Q: In one loop of this target site, a tryptophan sits directly beside a cysteine, a broad aromatic ring among mostly polar and charged neighbors. What does such a site ask of a nanobody? The target is the ClpX-type ZB domain-containing protein from Bdellovibrionota, possibly one domain of a longer chain. Both chains are numbered sequentially from their first residue, not by an antibody scheme.
Target sequence: MRTDLNELKNFLEYDFNKKMEFNPQYYKKAFARDLGISATALNEFLAGKRELSYKNINTVFRYINSRVHCSWCDRHKDNTKFLIQGPRNQYICNICVDKCNEIVRDYCR
Starting nanobody: QVQLQESGGGLVQAGGSLRLSCAASGSSVILYSATWYRQAPGKQREWVATMNSRGNTFYASSVEGRFTLSRDNAKNTVYLQMNSLKPEDTAVYYCNLYKFGRDYWGQGTQVTVSS

Backbone model:
């Protein structure tokens, strides 16, 4: 029940810390604005004091999905061997290229 | 912990239909992708169909037009509707869910299509 929320907390903490690593003046209120949720909601969620509302969960997932990932299977860059960039920031991963190859071979017989 | 329960397999005559279910517990099915694979005895596991988090569906050429992916967010379940079944569709069918960099697998459900 709470497993994917713990994974979400871990990701958000990691992402915030990476941003602070490159800009020490970056702060939680700015991160909440970048995520599209209130600073209070973010801080209480990370502290374990409150769950995110369904609206806030969807907003945070849109932020996560803006990261570089396969447009076909949603795999993040780190879970693939490579991503090929296409137009309009679309990407396809090695796993989905293999799937496309199967389709092409069947059609071109 | 995300747990997957696959069901809906069985024995069916050629030309018949089955609906496989992949029910998730411990996580919502919202915003993750679902993939079905199958493996027949003595063969490599093969990709069947994928539904990404946006609801777009993609099918292997061997099943396109016969199989349909869908999901029911209220029941936390992904479905594979299999129509016009053929003996070559006989396999163990596996559900995979991908979320937050992690893959989750069910234990498989047997589909047997008799001629």
């Amino acid at each position: 029940m709470r497993t994917d929320l713990n994974e979400l907390k871990n990701f958000l903490e990691y992402d915030f810390n990476k941003k602070m690593e490159f800009n020490p003046q970056y702060y939680k209120k700015a991160f909440a604005r970048d995520l599209g949720i209130s600073a209070t909601a973010l801080n209480e969620f990370l502290a374990g004091k409150r769950e995110l509302s369904y609206k806030n969960i969807n907003t945070v997932f849109r932020y996560i999905n803006s990261r570089v990932h396969c447009s076909w299977c949603d795999r993040h860059k780190d879970n693939t061997k490579f991503l090929i960039q296409g137009p309009r920031n679309q990407y396809i991963c090695n796993i989905c290229v293999d799937k496309c190859n199967e389709i092409v071979r069947d059609y071109c017989r | 912990q995300v747990q997957l329960q696959e069901s809906g397999g069985g024995l069916v005559q050629a030309g018949g239909s089955l609906r496989l279910s992949c029910a998730a517990s411990g996580s919502s099915v919202i915003l993750y992708s679902a993939t079905w694979y199958r493996q027949a005895p003595g063969k490599q596991r093969e990709w069947v169909a994928t539904m990404n988090s946006r609801g777009n569906t993609f099918y292997a050429s061997s099943v396109e037009g016969r199989f349909t992916l869908s999901r029911d967010n209220a029941k936390n379940t992904v479905y594979l509707q299999m129509n016009s079944l053929k003996p070559e569709d006989t396999a163990v069918y596996y559900c995979n869910l991908y979320k937050f960099g992690r893959d989750y697998w069910g234990q498989g459900t047997q589909v047997t299509v008799s001629s």

A: That ring is Trp72 of the target, followed by Cys73, Asp74, Arg75 and His76. Helices supply the rest of the site, including Phe11, Tyr14 and Phe61. Structures and outcomes alike are computed here, not measured, so whether any design really binds is unknown. The model does not place the starting nanobody on the target with confidence, so its contacts can't be read reliably.

Q: Round 1 makes two mutations in CDR1, G26E and S27R. What do they do?

A: With no reliable starting placement, the old Gly26 and Ser27 have no contacts to compare. The pair roughly breaks even in silico, and the starting nanobody stays the working design. Glu26 only grazes the target's Thr3, and Arg27 finds no lasting partner. Contacts this light fit a flat result.

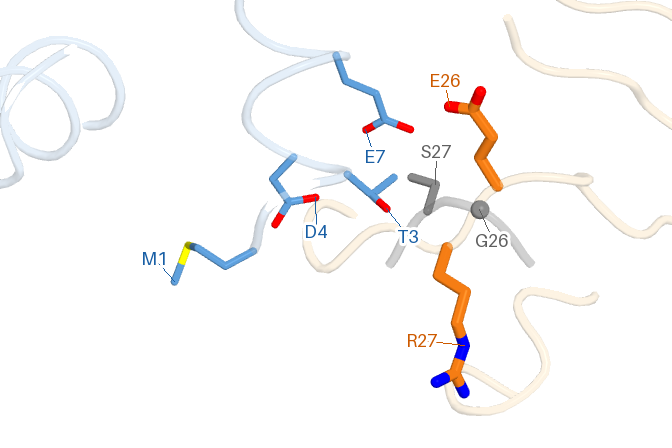
G26E and S27R, with old side chains in gray, new ones in orange and the target's Met1, Thr3, Asp4 and Glu7 in blue. Only one of the repeated predictions is pictured each time, with dashes for its possible hydrogen bonds; some don't hold up in repeat predictions, and the text doesn't count them.

Q: Round 2 has G26E again, now with Y59G in CDR2. Does that pair matter?

A: The old residues again lack a trustworthy placement. This version outperforms the working design in silico and replaces it. Glu26 lightly meets Thr3 and Asp4, while Gly59 just reaches Ile103. These contacts are too slight to explain the gain, and the two mutations can't be separated.

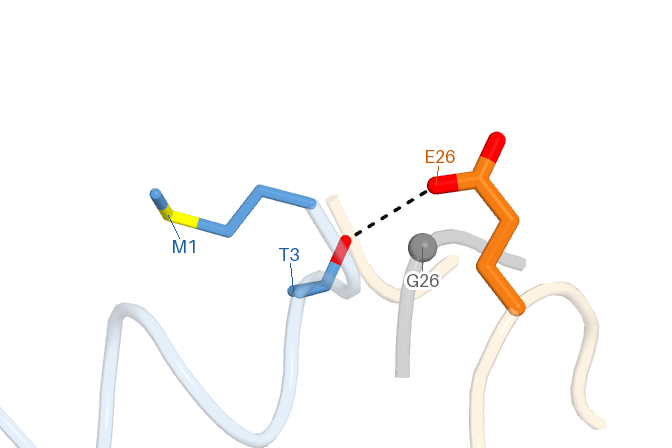
G26E beside the target's Met1 and Thr3.

Q: Round 3 changes one CDR3 residue, G101Y. What was glycine doing there?

A: Gly101 does little more than brush the target's Asn79. Its replacement is predicted to boost binding, and Tyr101 joins the working design. The new side chain packs against Phe11, His76 and Asn79 and hydrogen-bonds to Arg67 and His76. Elsewhere, the binder's Asn52 gains a hydrogen bond to the backbone of Trp72. A likely reason is that tyrosine brings both an aromatic ring and a polar hydroxyl where glycine has no side chain.

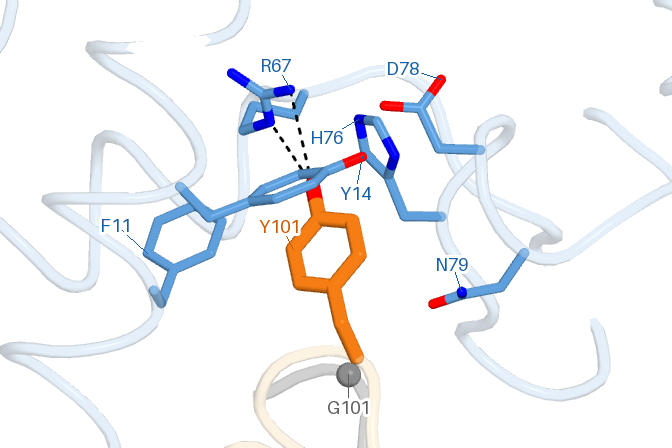
G101Y among the target's Phe11, Tyr14, Arg67, His76, Asp78 and Asn79.

Q: Round 4 combines S27R and L31W in CDR1 with S53N in CDR2. What is at stake?

A: Ser27 lightly touches Asp4, Leu31 packs on Phe61, and Ser53 hydrogen-bonds to Asp74 through both backbone and side chain. The trio outperforms the working design in silico and is carried forward. Arg27 now skims Arg2, Asp4, Leu5 and Tyr54; Trp31 packs on Ile57 and Phe61; Asn53 keeps both bonds to Asp74 and adds packing on Phe61 and Asp74. Binder residues Asn96 and Tyr98 gain hydrogen bonds to Arg75 and His76, though Asn52 loses its bond to Trp72 and Phe100 its packing on Phe61. Tryptophan's larger aromatic surface may help, but no single mutation can be credited.

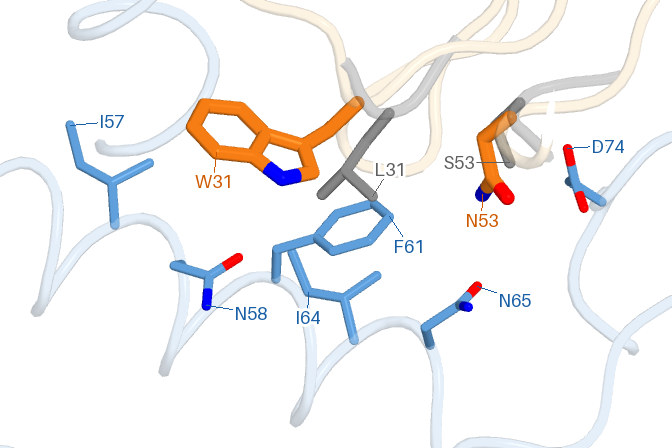
L31W and S53N, with the target's Ile57, Asn58, Phe61, Ile64, Asn65 and Asp74.

Q: Round 5 swaps two neighbors in CDR1, R27Y and S28V. How do they fare?

A: Arg27 has only its light contacts, and Ser28 makes a backbone hydrogen bond to Tyr54. Binding is predicted to diminish sharply, so the working design stands. Tyr27 holds no steady contact and Val28 merely grazes Asp4. Asn52 gains a bond to the backbone of Ser71, but Asn53 no longer packs on Phe61 and Asn96 loses Arg75. Losing a positive charge near Asp4 may contribute, though the pair hides each mutation's share.

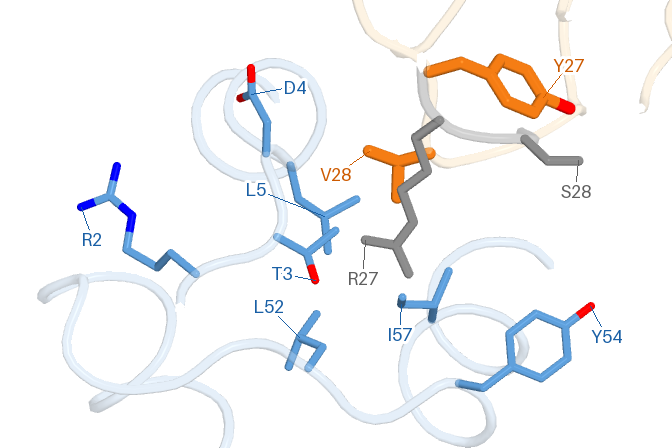
R27Y and S28V near the target's Arg2, Thr3, Asp4, Leu5, Leu52, Tyr54 and Ile57.

Q: Round 6 turns to two CDR3 tyrosines, with Y98I and Y101D. What do the originals hold?

A: Tyr98 packs on Asp74, Arg75, His76 and Asn79, with hydrogen bonds to His76 and Asn79. Tyr101 packs on Phe11, Arg67, His76 and Asp78 and bonds to Arg67 and Asp78. The double mutant underperforms by a wide margin in silico and is dropped. The model no longer settles on a reliable placement, so there are no new contacts to read. Both mutations remove an aromatic ring, which probably hurts, but their effects are not separated.

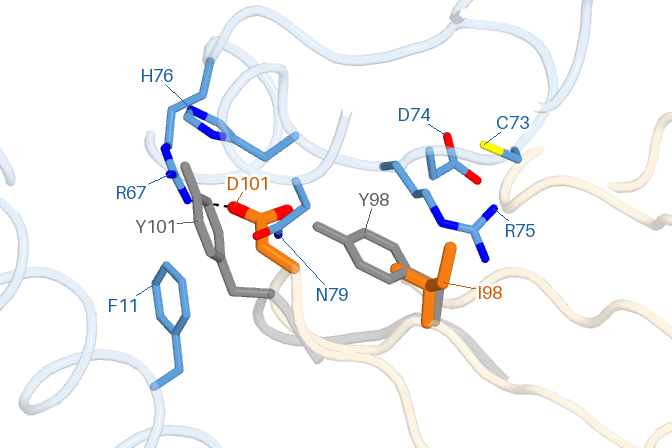
Y98I and Y101D around the target's Phe11, Arg67, Cys73, Asp74, Arg75, His76 and Asn79.

Q: Round 7 pairs V29Y in CDR1 with Y101L in CDR3. Can leucine stand in for tyrosine?

A: Val29 has no steady contact, while Tyr101 has the packing and hydrogen bonds just described. The pair underperforms in silico, and the working design is kept. Tyr29 actually gains packing on Asp4, Ile57 and Phe61 plus a backbone hydrogen bond to Asp4, and the binder's Phe58 gains packing on Cys96. Leu101 still packs on Phe11, His76 and Asn79, but its bonds to Arg67 and Asp78 are gone, as is Asn96's bond to Arg75. Leucine's inability to hydrogen-bond through its side chain is a plausible cause, not an isolated one.

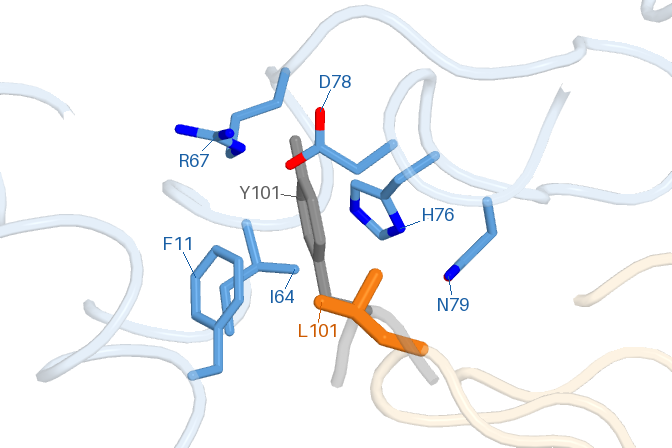
Y101L with the target's Phe11, Ile64, Arg67, His76, Asp78 and Asn79.

Q: Round 8 introduces S28D in CDR1 and D103E in CDR3. The second keeps its charge; is that enough?

A: Ser28 has its backbone bond to Tyr54, and Asp103 forms a salt bridge with Arg75. Together the mutations are predicted to diminish binding severely, and neither is kept. No dependable placement remains. Glutamate is still negative, so lost charge at 103 can't be the explanation; the contacts leave the cause open.

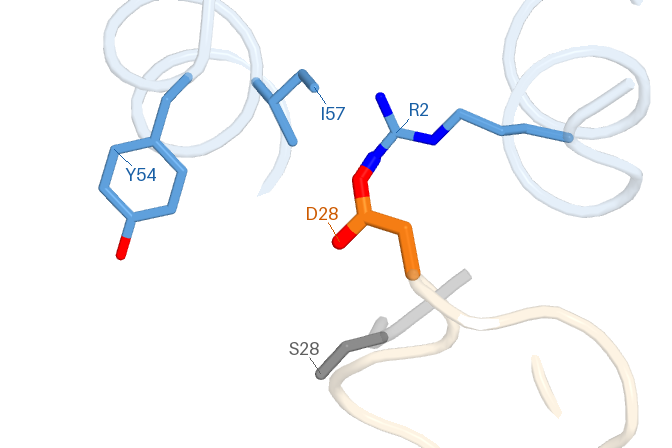
S28D near the target's Arg2, Tyr54 and Ile57.

Q: Round 9 has R27P in CDR1 and T50R in CDR2. What surrounds them?

A: Arg27 makes its usual light contacts, and Thr50 lightly meets Trp72 and Lys99. This version falls far below the working design in silico and is set aside, its placement uncertain. Arg50 would bring a positive charge toward the target's Lys99, which may repel it, but R27P could also be responsible.

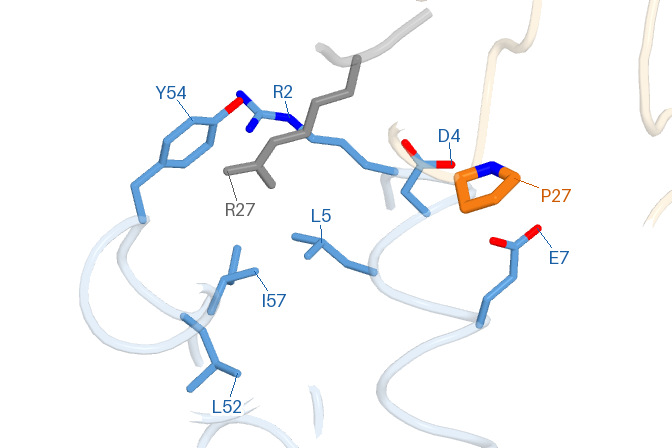
R27P laid onto the earlier design's pose, near the target's Arg2, Asp4, Leu5, Glu7, Leu52, Tyr54 and Ile57.

Q: Round 10 tries a polar residue, R27Q, alongside G59L. Does polarity suffice at 27?

A: Before the change, Arg27 skims its four neighbors and Gly59 brushes Ile103. The double mutant is predicted to diminish binding, and the working design remains. Gln27 only grazes Met1, and Leu59 touches Ile103 no more firmly than glycine did. Asn52 gains a bond to the backbone of Ser71, while Asn53 loses its packing on Phe61 and Tyr98 its bond to His76. Glutamine is polar but uncharged, which may matter near Asp4; the pairing leaves that unsettled.

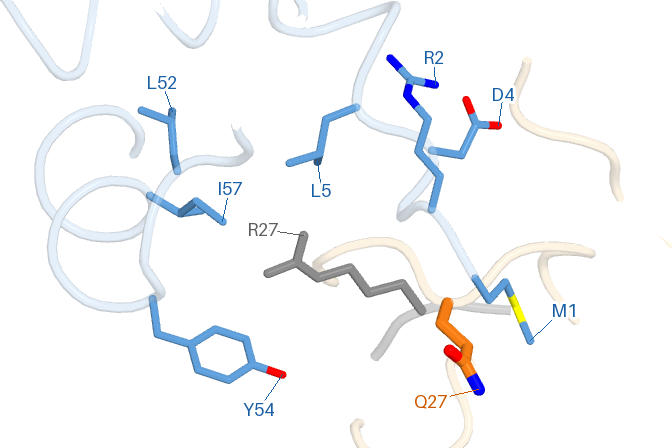
R27Q with the target's Met1, Arg2, Asp4, Leu5, Leu52, Tyr54 and Ile57.

Q: Round 11 returns to the two tyrosines with Y98R and Y101N. Both new residues can hydrogen-bond, so do they cope?

A: The originals combine ring packing with hydrogen bonds across Phe11, Arg67 and the loop from Asp74 to Asn79. In silico, the replacements underperform heavily and are rejected, without a trustworthy placement. Both rings are lost, and Arg98 would put a positive charge near the target's Arg75. Either could contribute.

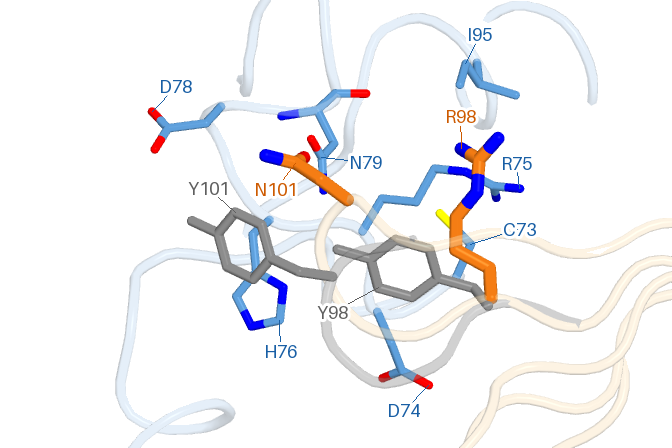
Y98R and Y101N laid onto the earlier design's pose, with the target's Cys73, Asp74, Arg75, His76, Asp78, Asn79 and Ile95.

Q: Round 12 is a single CDR3 mutation, R102F. Is the arginine important?

A: Arg102 has no steady contact with the target. Even so, the mutation is predicted to diminish binding greatly, and the arginine stays. The modelled placement loses its reliability, and the old contacts don't explain why.

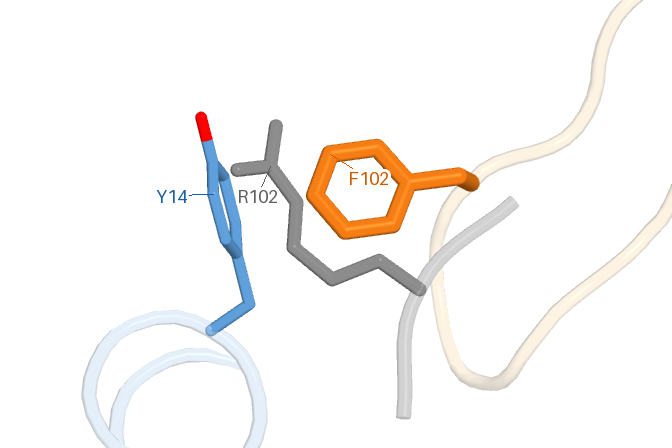
R102F near the target's Tyr14.

Q: Round 13 tests N52Y in CDR2, close to that distinctive tryptophan. Does another ring suit it?

A: Asn52 lightly touches Ser71, Trp72 and Asp74. Tyrosine here underperforms by a large margin in silico, so asparagine is retained. No confident placement survives to show new contacts. The much larger side chain may simply not fit.

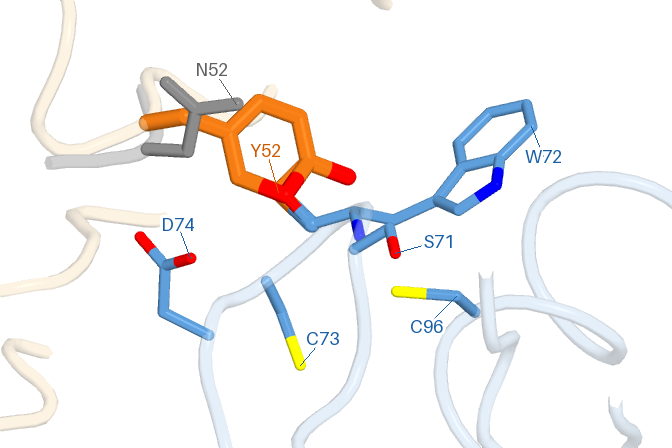
N52Y with the target's Ser71, Trp72, Cys73, Asp74 and Cys96.

Q: Round 14 changes three residues: W31S in CDR1, N96W and K99N in CDR3. What do they give up?

A: Trp31 packs on Ile57 and Phe61, Asn96 hydrogen-bonds to Arg75, and Lys99 forms a salt bridge with Glu7. The triple mutant is predicted to bind far more weakly and is discarded, with its placement unresolved. An aromatic surface and a charge partner for Glu7 both disappear, a reasonable explanation that still can't apportion blame.

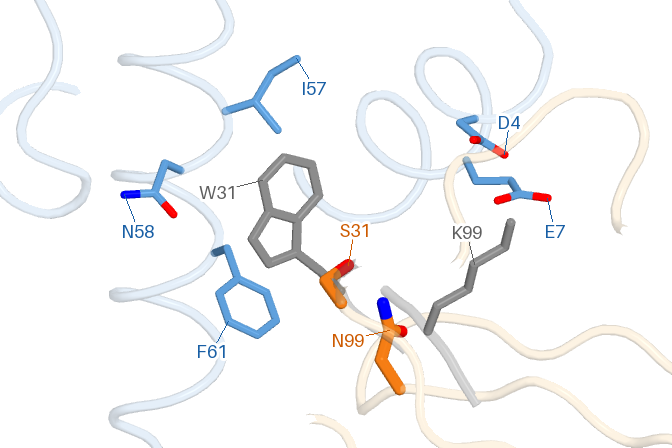
W31S and K99N laid onto the earlier design's pose, near the target's Asp4, Glu7, Ile57, Asn58 and Phe61.

Q: Round 15 isolates position 27 with R27I. What does it show?

A: Arg27 offers only light contacts with Arg2, Asp4, Leu5 and Tyr54. Nevertheless, isoleucine alone sends the design far below the working one in silico, and it goes no further. Its placement is unreliable. Losing the charge near Asp4 may matter, but such light contacts hardly account for so large a drop.

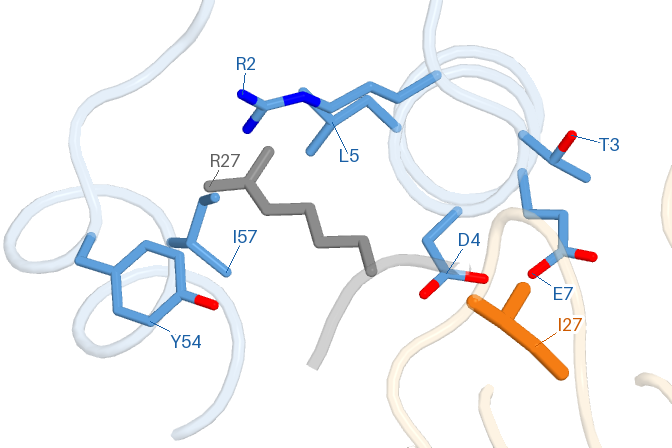
R27I laid onto the earlier design's pose, with the target's Arg2, Thr3, Asp4, Leu5, Glu7, Tyr54 and Ile57.

Q: Round 16 shrinks two side chains, R27S and Y101G. What takes their place?

A: Arg27 gives up its light contacts, and Tyr101 its packing and hydrogen bonds. Predicted binding drops steeply, and the working design is unchanged. Ser27 does gain a hydrogen bond to Glu7, and Ser28 a backbone one to Asp4. But Gly101 barely reaches Asn79, Asn53 loses Phe61, and Asn96 and Tyr98 lose their bonds to Arg75 and His76. Glycine's missing side chain is a likely part of the loss.

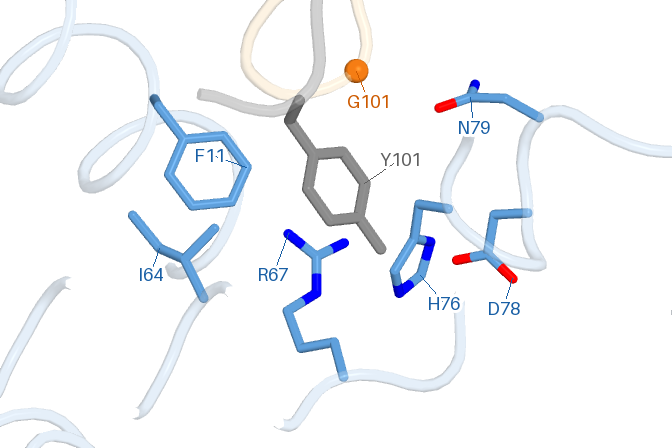
Y101G with the target's Phe11, Ile64, Arg67, His76, Asp78 and Asn79.

Q: Round 17 revisits R102F, this time with Y32A in CDR1. Does the company change anything?

A: Neither Tyr32 nor Arg102 has a steady target contact. Together the mutations outperform the working design in silico and are carried forward. Ala32 still touches nothing lasting, but Phe102 packs on Asn10, Phe11 and Tyr14. Trp31 adds packing on Tyr54, Phe100 regains Phe61, and Asn52 regains its bond to the backbone of Trp72. Phenylalanine plausibly suits the aromatic neighbors, yet R102F failed alone, so its benefit appears to depend on the pairing.

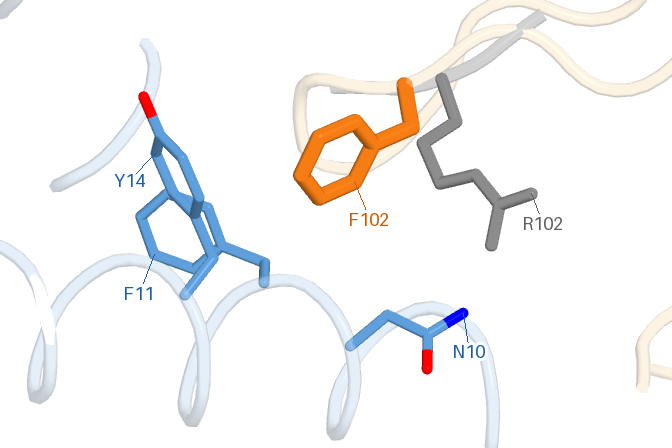
R102F with the target's Asn10, Phe11 and Tyr14.

Q: Round 18 tests Y98N alone. Can a smaller polar side chain do tyrosine's job?

A: Tyr98 packs on Asp74, Arg75 and His76 and hydrogen-bonds to His76 and Asn79. Asparagine is predicted to diminish binding drastically, so the tyrosine stays. The placement is no longer dependable. Asparagine can hydrogen-bond but has no aromatic ring, which suggests that polarity alone is not enough.

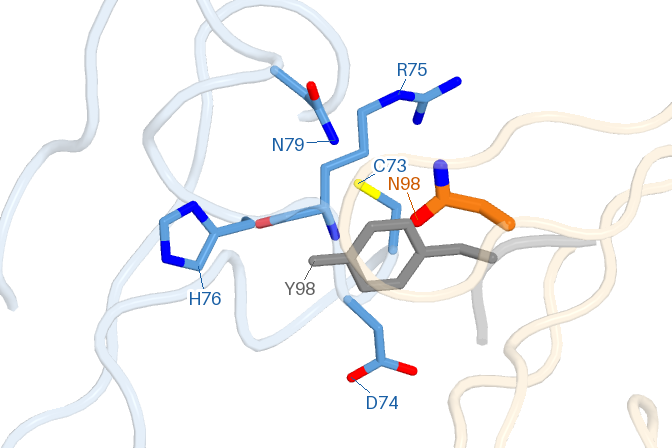
Y98N with the target's Cys73, Asp74, Arg75, His76 and Asn79.

Q: Which design is the overall best, then?

A: It is the working design from round 17, carrying G26E, S27R, L31W, Y32A, S53N, Y59G, G101Y and R102F. It far outperforms the starting nanobody in silico, and its modelled placement is confident.
Final nanobody: QVQLQESGGGLVQAGGSLRLSCAASERSVIWASATWYRQAPGKQREWVATMNNRGNTFGASSVEGRFTLSRDNAKNTVYLQMNSLKPEDTAVYYCNLYKFYFDYWGQGTQVTVSS

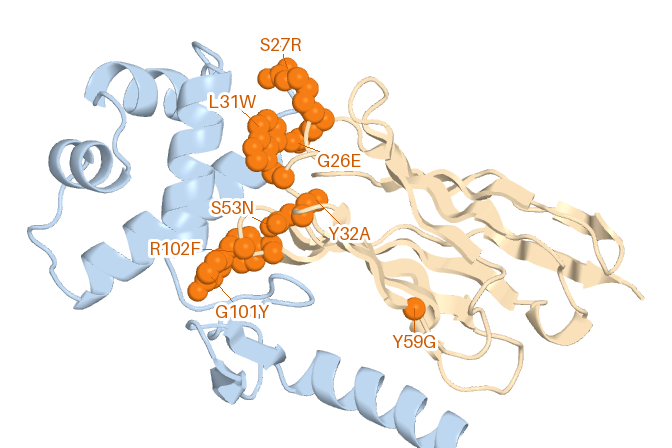
The whole final complex, with the target in pale blue, the binder in pale orange and the side chains that differ from the start as orange spheres.

Q: What does this target want from a binder?

A: The predictions favor aromatic side chains in CDR3. Tyr98 serves the Asp74 to His76 loop, and losing it alone is costly. Tyr101 reaches Phe11, Tyr14 and His76 while hydrogen-bonding to Asp78; it beat glycine on its own, and every design that replaced it did worse, though always alongside another mutation. Phe100 and Phe102 cover the greasy helix surface, but Phe102 is favored only together with Ala32.

In CDR1, Trp31 suits Tyr54, Ile57 and Phe61. Arg27 is worth keeping: every replacement did worse, isoleucine even alone, although its contacts don't fully explain why.

Charges should match. Arg54 pairs with Asp74, Asp103 with Arg75, and Lys99 with Glu7. Near Trp72, a compact polar Asn52 is favored over tyrosine, and Asn53 hydrogen-bonds to Asp74.

The predictions advise against stripping the rings from 98 and 101, crowding position 52, or adding positive charge near Arg75 or Lys99, though that last caution rests on combined mutations.